Side-chain replacements in a nanobody against RNA 2',3'-cyclic phosphodiesterase

The target was RNA 2',3'-cyclic phosphodiesterase from Aquifex aeolicus.

Target sequence: MKVVRAFVGFFTSKSINEVAERIKKEVDLKIMGKWVEPQNVHMTLQFLGDITEAQAIEVIKNLQEISKKNIPFRIKYKGLGVFPDVKRPRVLWIGVSEGANKLTNLAKEVARLNAKKGIIPKNSKNFVPHVTICRIKSYDRKTLNELLRKYRTVEFGEDEVNKIALISSTLTSVGPIYTVVEEFYLGG

Starting nanobody, numbered sequentially: QVQLVESGGGMVQPGGSLRLSCAASGNTFWYHDMSWVRRAPGKGPEWVSTIDPSGEYTFYADSVKGRFTISRDNAKNTLYLQMNSLKPEDTALYYCARDMSSWGYDVDYDHWGQGTQVTVSS

All structures and binding outcomes described here were computed predictions rather than measurements.

The first step combined Asp106→His and Val107→Glu in the nanobody's CDR3. Asp106 lay against target Lys125 and Asn126, hydrogen bonding to the latter, while Val107 had no steady partner. Relative to the starting template, the pair left the predicted association about the same. The pose shifted, with His106 reaching target Phe47 and the Lys122 backbone, and Glu107 meeting target Ser124. Gains and losses may have cancelled, and the template was kept.

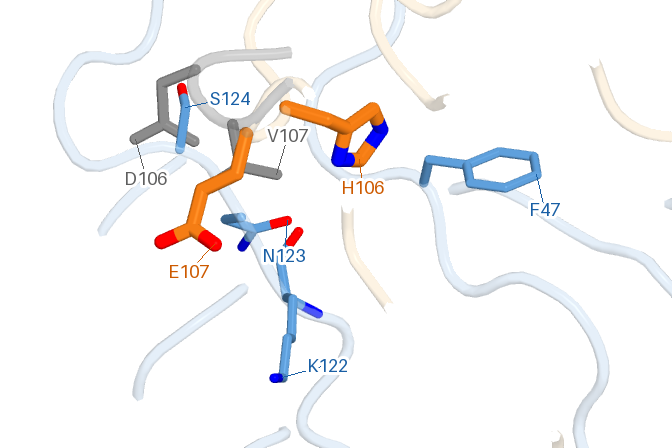
Asp106→His and Val107→Glu near target Phe47, Lys122, Asn123 and Ser124, with the old binder laid onto the new pose, old side chains gray, new ones orange and target residues blue. Dashes in these pictures mark polar contacts in a single prediction; only those that persist from model to model count as bonds in the text.

Next came Asn27→His in CDR1 and Tyr57→Trp in CDR2. Asn27 only grazed target Asp50, whereas Tyr57 rested on target Lys34, Arg135, Ile136 and Lys137 and hydrogen bonded to the Lys34 backbone. This binder was expected to bind less avidly than the template. No reliable pose emerged, so contacts could not explain the loss.

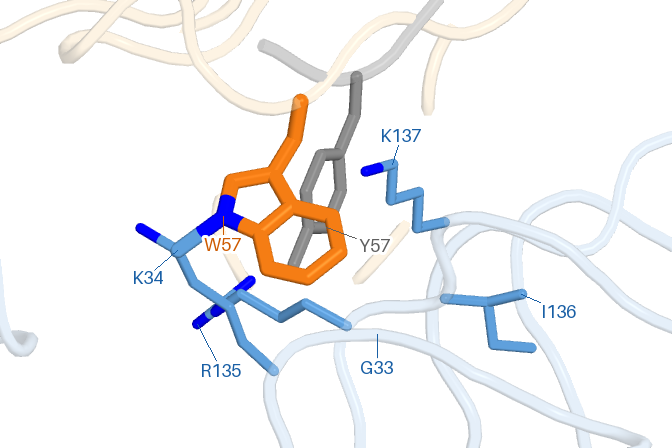
Tyr57→Trp beside target Gly33, Lys34 and Arg135 to Lys137.

Pro53→Ile in CDR2 was paired with Ser102→Tyr in CDR3. Both original residues brushed target Arg135, and Ser102 also lightly touched target Phe83, Pro84, Arg90 and Val91. In the prediction, this sequence bound more loosely. Its placement was uncertain; the larger side chains may have crowded the interface, but neither was tested alone.

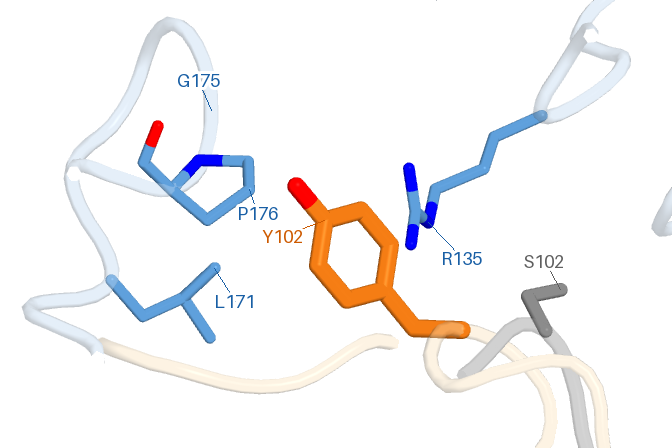
Ser102→Tyr with target Arg135, Leu171, Gly175 and Pro176, the old binder laid onto the new pose.

Asn27→Tyr and Ser102→Thr revisited two of those lightly engaged positions. The predicted effect on affinity was strongly beneficial, and the variant became the template. Thr102 settled against target Phe83, Arg90 and Val91, while Tyr27 found no lasting contact. Binder Thr28 gained a hydrogen bond to target Asp50, and binder Asp33 a salt bridge to target Arg90. Threonine's extra methyl group plausibly filled a small hollow, although the gain could be assigned only to the pair.

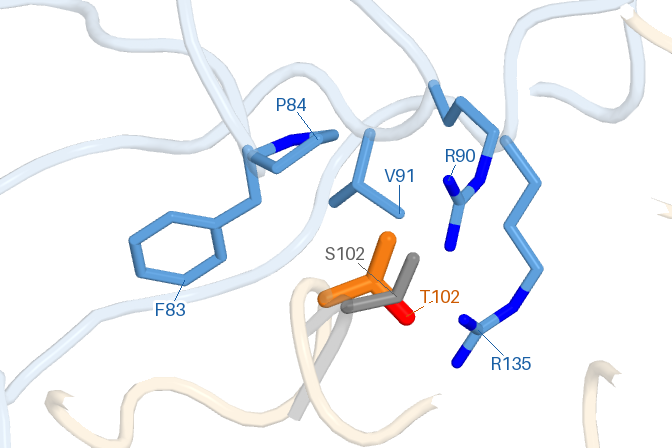
Ser102→Thr among target Phe83, Pro84, Arg90, Val91 and Arg135.

Val107→Ser changed a CDR3 residue that now leaned on target Ser124. The variant was expected to bind more weakly than the template. Ser107 made a backbone hydrogen bond to target Lys122, but the Ser124 packing disappeared, as did the recently gained bonds to target Asp50 and Arg90. The new contacts apparently did not repay these losses.

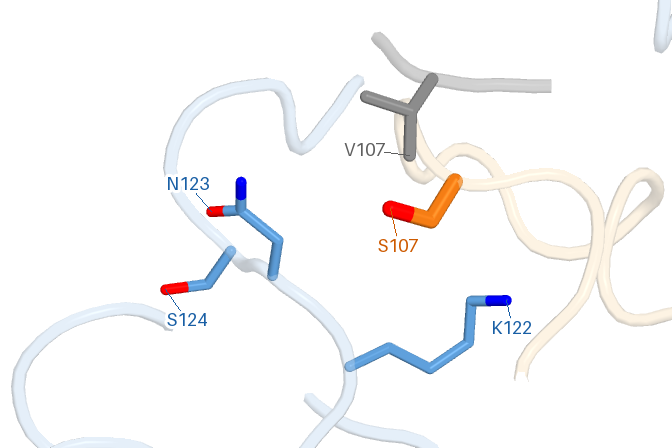
Val107→Ser near target Lys122, Asn123 and Ser124.

Val107→Thr altered the same contact with target Ser124 while keeping a branched shape. Relative to the template, it weakened the modelled association. Thr107 scarcely reached target Ser124 and Lys125, and binder Asp106 lost packing and a hydrogen bond with target Asn126. Both small hydroxyl residues having fallen short, valine's nonpolar contact seemed useful in this template.

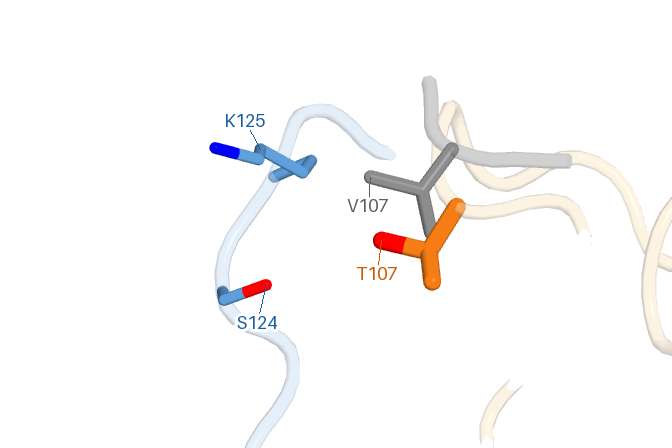
Val107→Thr near target Ser124 and Lys125.

In CDR1, Tyr31→Trp enlarged a ring that lay against target Arg5, Gly49 and Asp50. This binder was predicted to bind far more avidly than the template and took its place. Trp31 covered target Val3, Val4, Arg5 and Asp50 and formed a backbone hydrogen bond to Arg5. Nearby, binder Trp30 met target Leu171, while binder His32 and the Thr28 backbone bonded to target Asp50. The broader indole probably buried more nonpolar surface and helped seat the whole loop.

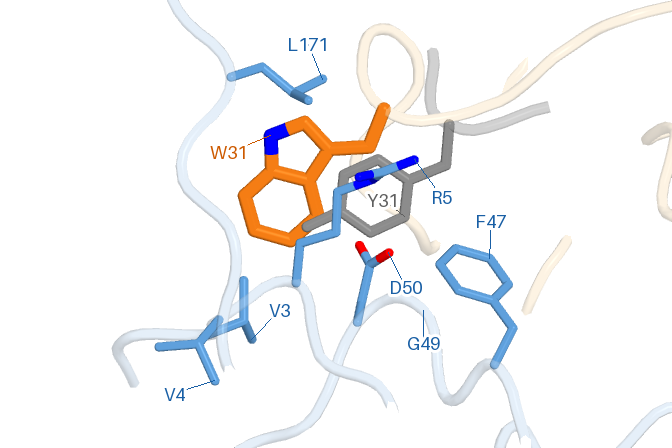
Tyr31→Trp with target Val3, Val4, Arg5, Gly49 and Asp50.

Met100→Asp placed a charge in CDR3 where methionine had rested on target Phe47. The resulting sequence was computed to bind much more loosely and yielded no dependable pose. A short carboxylate, costly to strip of water, was probably a poor partner for an aromatic ring.

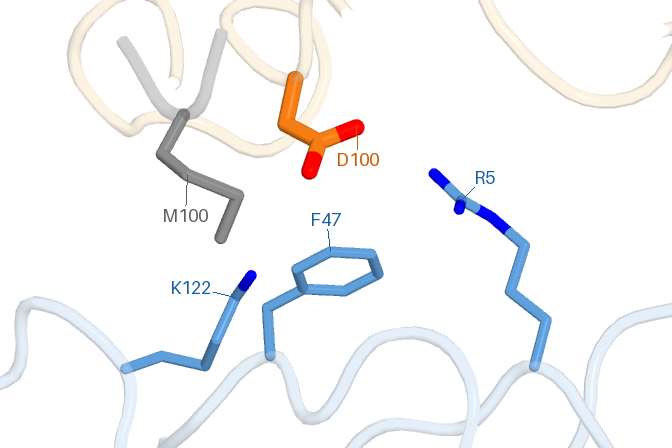
Met100→Asp with target Arg5, Phe47 and Lys122.

Tyr105→Met removed a CDR3 side chain that touched target Pro121, Ser124 and Phe127 and hydrogen bonded to the target's Phe47 backbone. Essentially no effect on affinity was predicted, and tyrosine stayed. Met105 retained only the Phe127 contact, while binder Pro53 gained one with target Leu171. This suggested that the hydrogen bond was dispensable if a long nonpolar side chain remained.

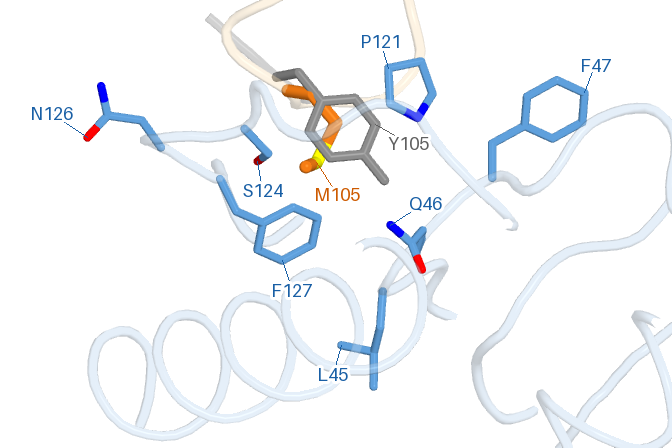
Tyr105→Met near target Phe47, Pro121, Ser124 and Phe127.

Tyr105→Val put a shorter side chain in the same site. The variant was expected to bind more weakly than the template, though with some doubt. Val105 merely skimmed target Ser124 and Asn126, and binder Asp108 and Tyr109 lost their bonds to target Arg88. Unlike methionine, valine seemed too short to reach target Phe127.

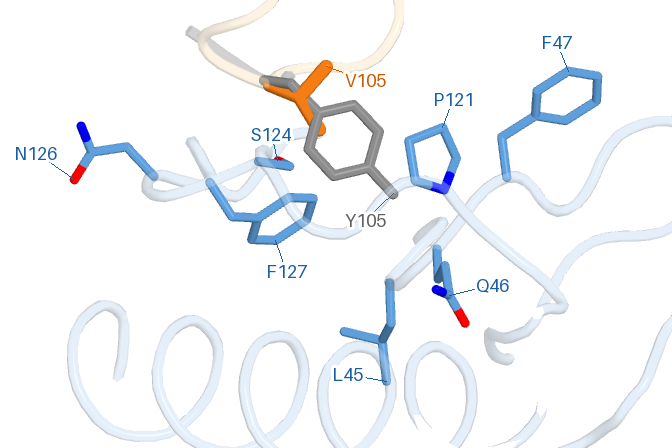
Tyr105→Val near target Phe47, Ser124, Asn126 and Phe127.

Tyr105→Trp offered that site a larger ring. Relative to the template, it strengthened the predicted association and was carried forward. Trp105 kept target Ser124 and Phe127, added Asn126 and the target's helical Ala107, Lys108 and Ala111, and hydrogen bonded to its Leu45 backbone. Binder Tyr109 lost its bond to target Arg88. Reach appeared to explain the series: valine fell short, methionine and tyrosine sufficed, and tryptophan extended to the helix.

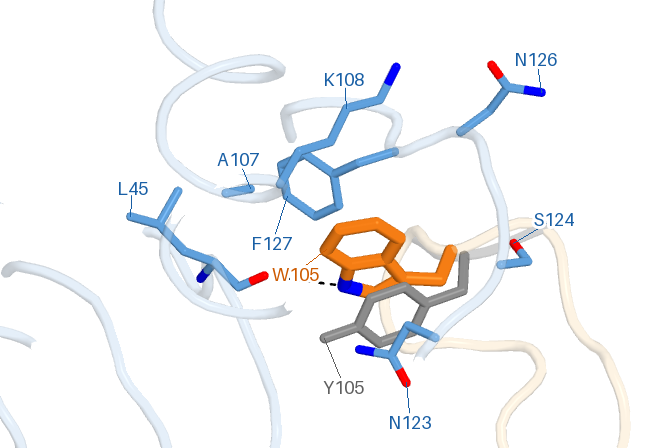
Tyr105→Trp with target Leu45, Ala107, Lys108, Ser124 and Phe127.

Phe59→Tyr in CDR2 accompanied Ser101→Ala in CDR3. Phe59 lay on target Arg90, while Ser101 hydrogen bonded to that arginine and touched target Pro84. The binder was expected to bind about as avidly as the template, which was retained. Both packing contacts survived, and Tyr59 bonded to the backbone of target Ile136, perhaps offsetting the hydrogen bond that alanine could not make.

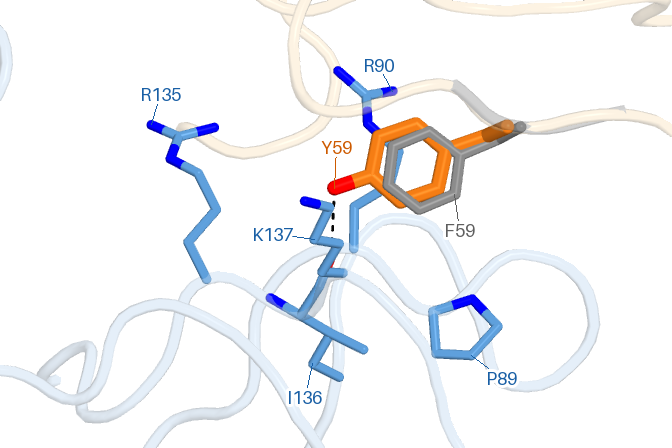
Phe59→Tyr beside target Pro89, Arg90 and Arg135 to Lys137.

Trp30→Leu in CDR1 and Pro53→Phe in CDR2 both concerned target Leu171, which the tryptophan contacted and the proline only brushed. In the model, this sequence bound with roughly unchanged tightness and was not adopted. Phe53 took up the Leu171 contact as Leu30 largely released it, suggesting that either loop could cover this nonpolar spot.

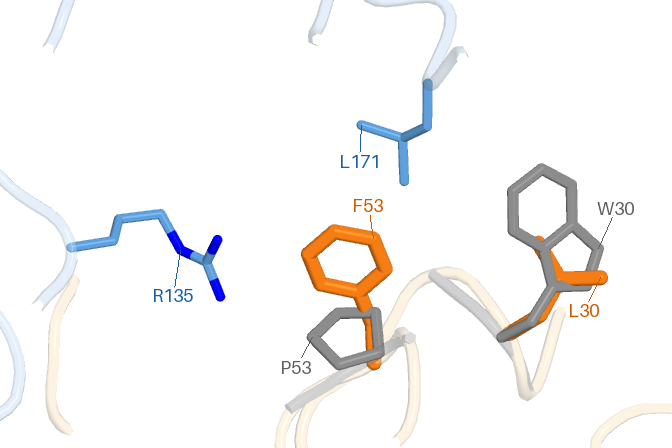
Trp30→Leu and Pro53→Phe near target Arg135 and Leu171.

Another step joined Trp31→Asp with Tyr57→Gln. Trp31 covered target Val3 to Arg5 and Asp50, and Tyr57 lay across target Gly33, Lys34, Ile136 and Lys137. The predicted effect on affinity was severely detrimental, and no trustworthy pose was obtained. Losing two aromatic surfaces, with possible repulsion from target Asp50, was a likely cause, but the contributions could not be separated.

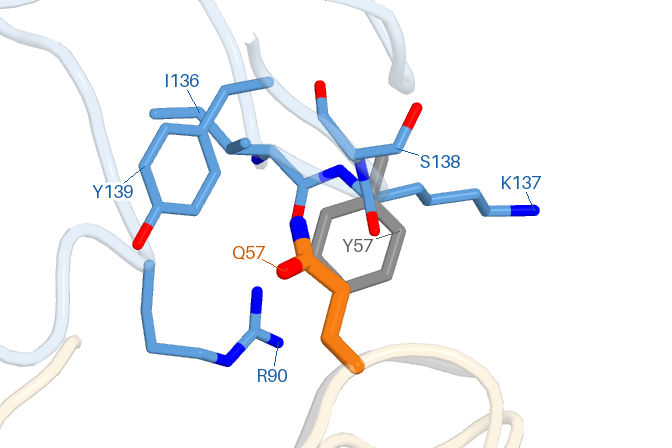
Tyr57→Gln with target Arg90 and Ile136 to Tyr139, the old binder laid onto the new pose.

The best design overall carried Asn27→Tyr, Tyr31→Trp, Ser102→Thr and Tyr105→Trp, and was predicted to bind far better than the start.

Final sequence: QVQLVESGGGMVQPGGSLRLSCAASGYTFWWHDMSWVRRAPGKGPEWVSTIDPSGEYTFYADSVKGRFTISRDNAKNTLYLQMNSLKPEDTALYYCARDMSTWGWDVDYDHWGQGTQVTVSS

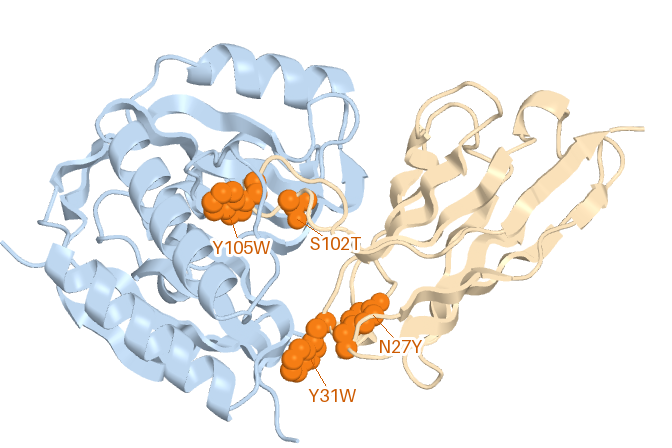
The final complex, with the target pale blue, the binder pale orange and side chains that differ from the start as orange spheres.

Against this target, the predictions favored tryptophan at binder position 31, over the target's Val3 to Arg5 stretch, and at 105, reaching from target Phe127 to the helix. They also favored nonpolar Met100 on target Phe47 and Val107 on target Ser124. Compact Thr102 and aromatic Tyr57 were supported only by paired replacements. Around this packing, binder Asp33 and Asp99 paired with target Arg90, Asp108 with target Arg88, and Glu56 with target Lys137, while CDR1 hydrogen bonded to target Asp50.

The predictions disfavored aspartate at binder position 100, small hydroxyl residues at 107, probably a short side chain at 105, and the joint loss of the rings at 31 and 57. Bulk alone was no guide, since variants containing Trp57 or Tyr102 fared worse; larger side chains appeared to help where they reached additional target surface.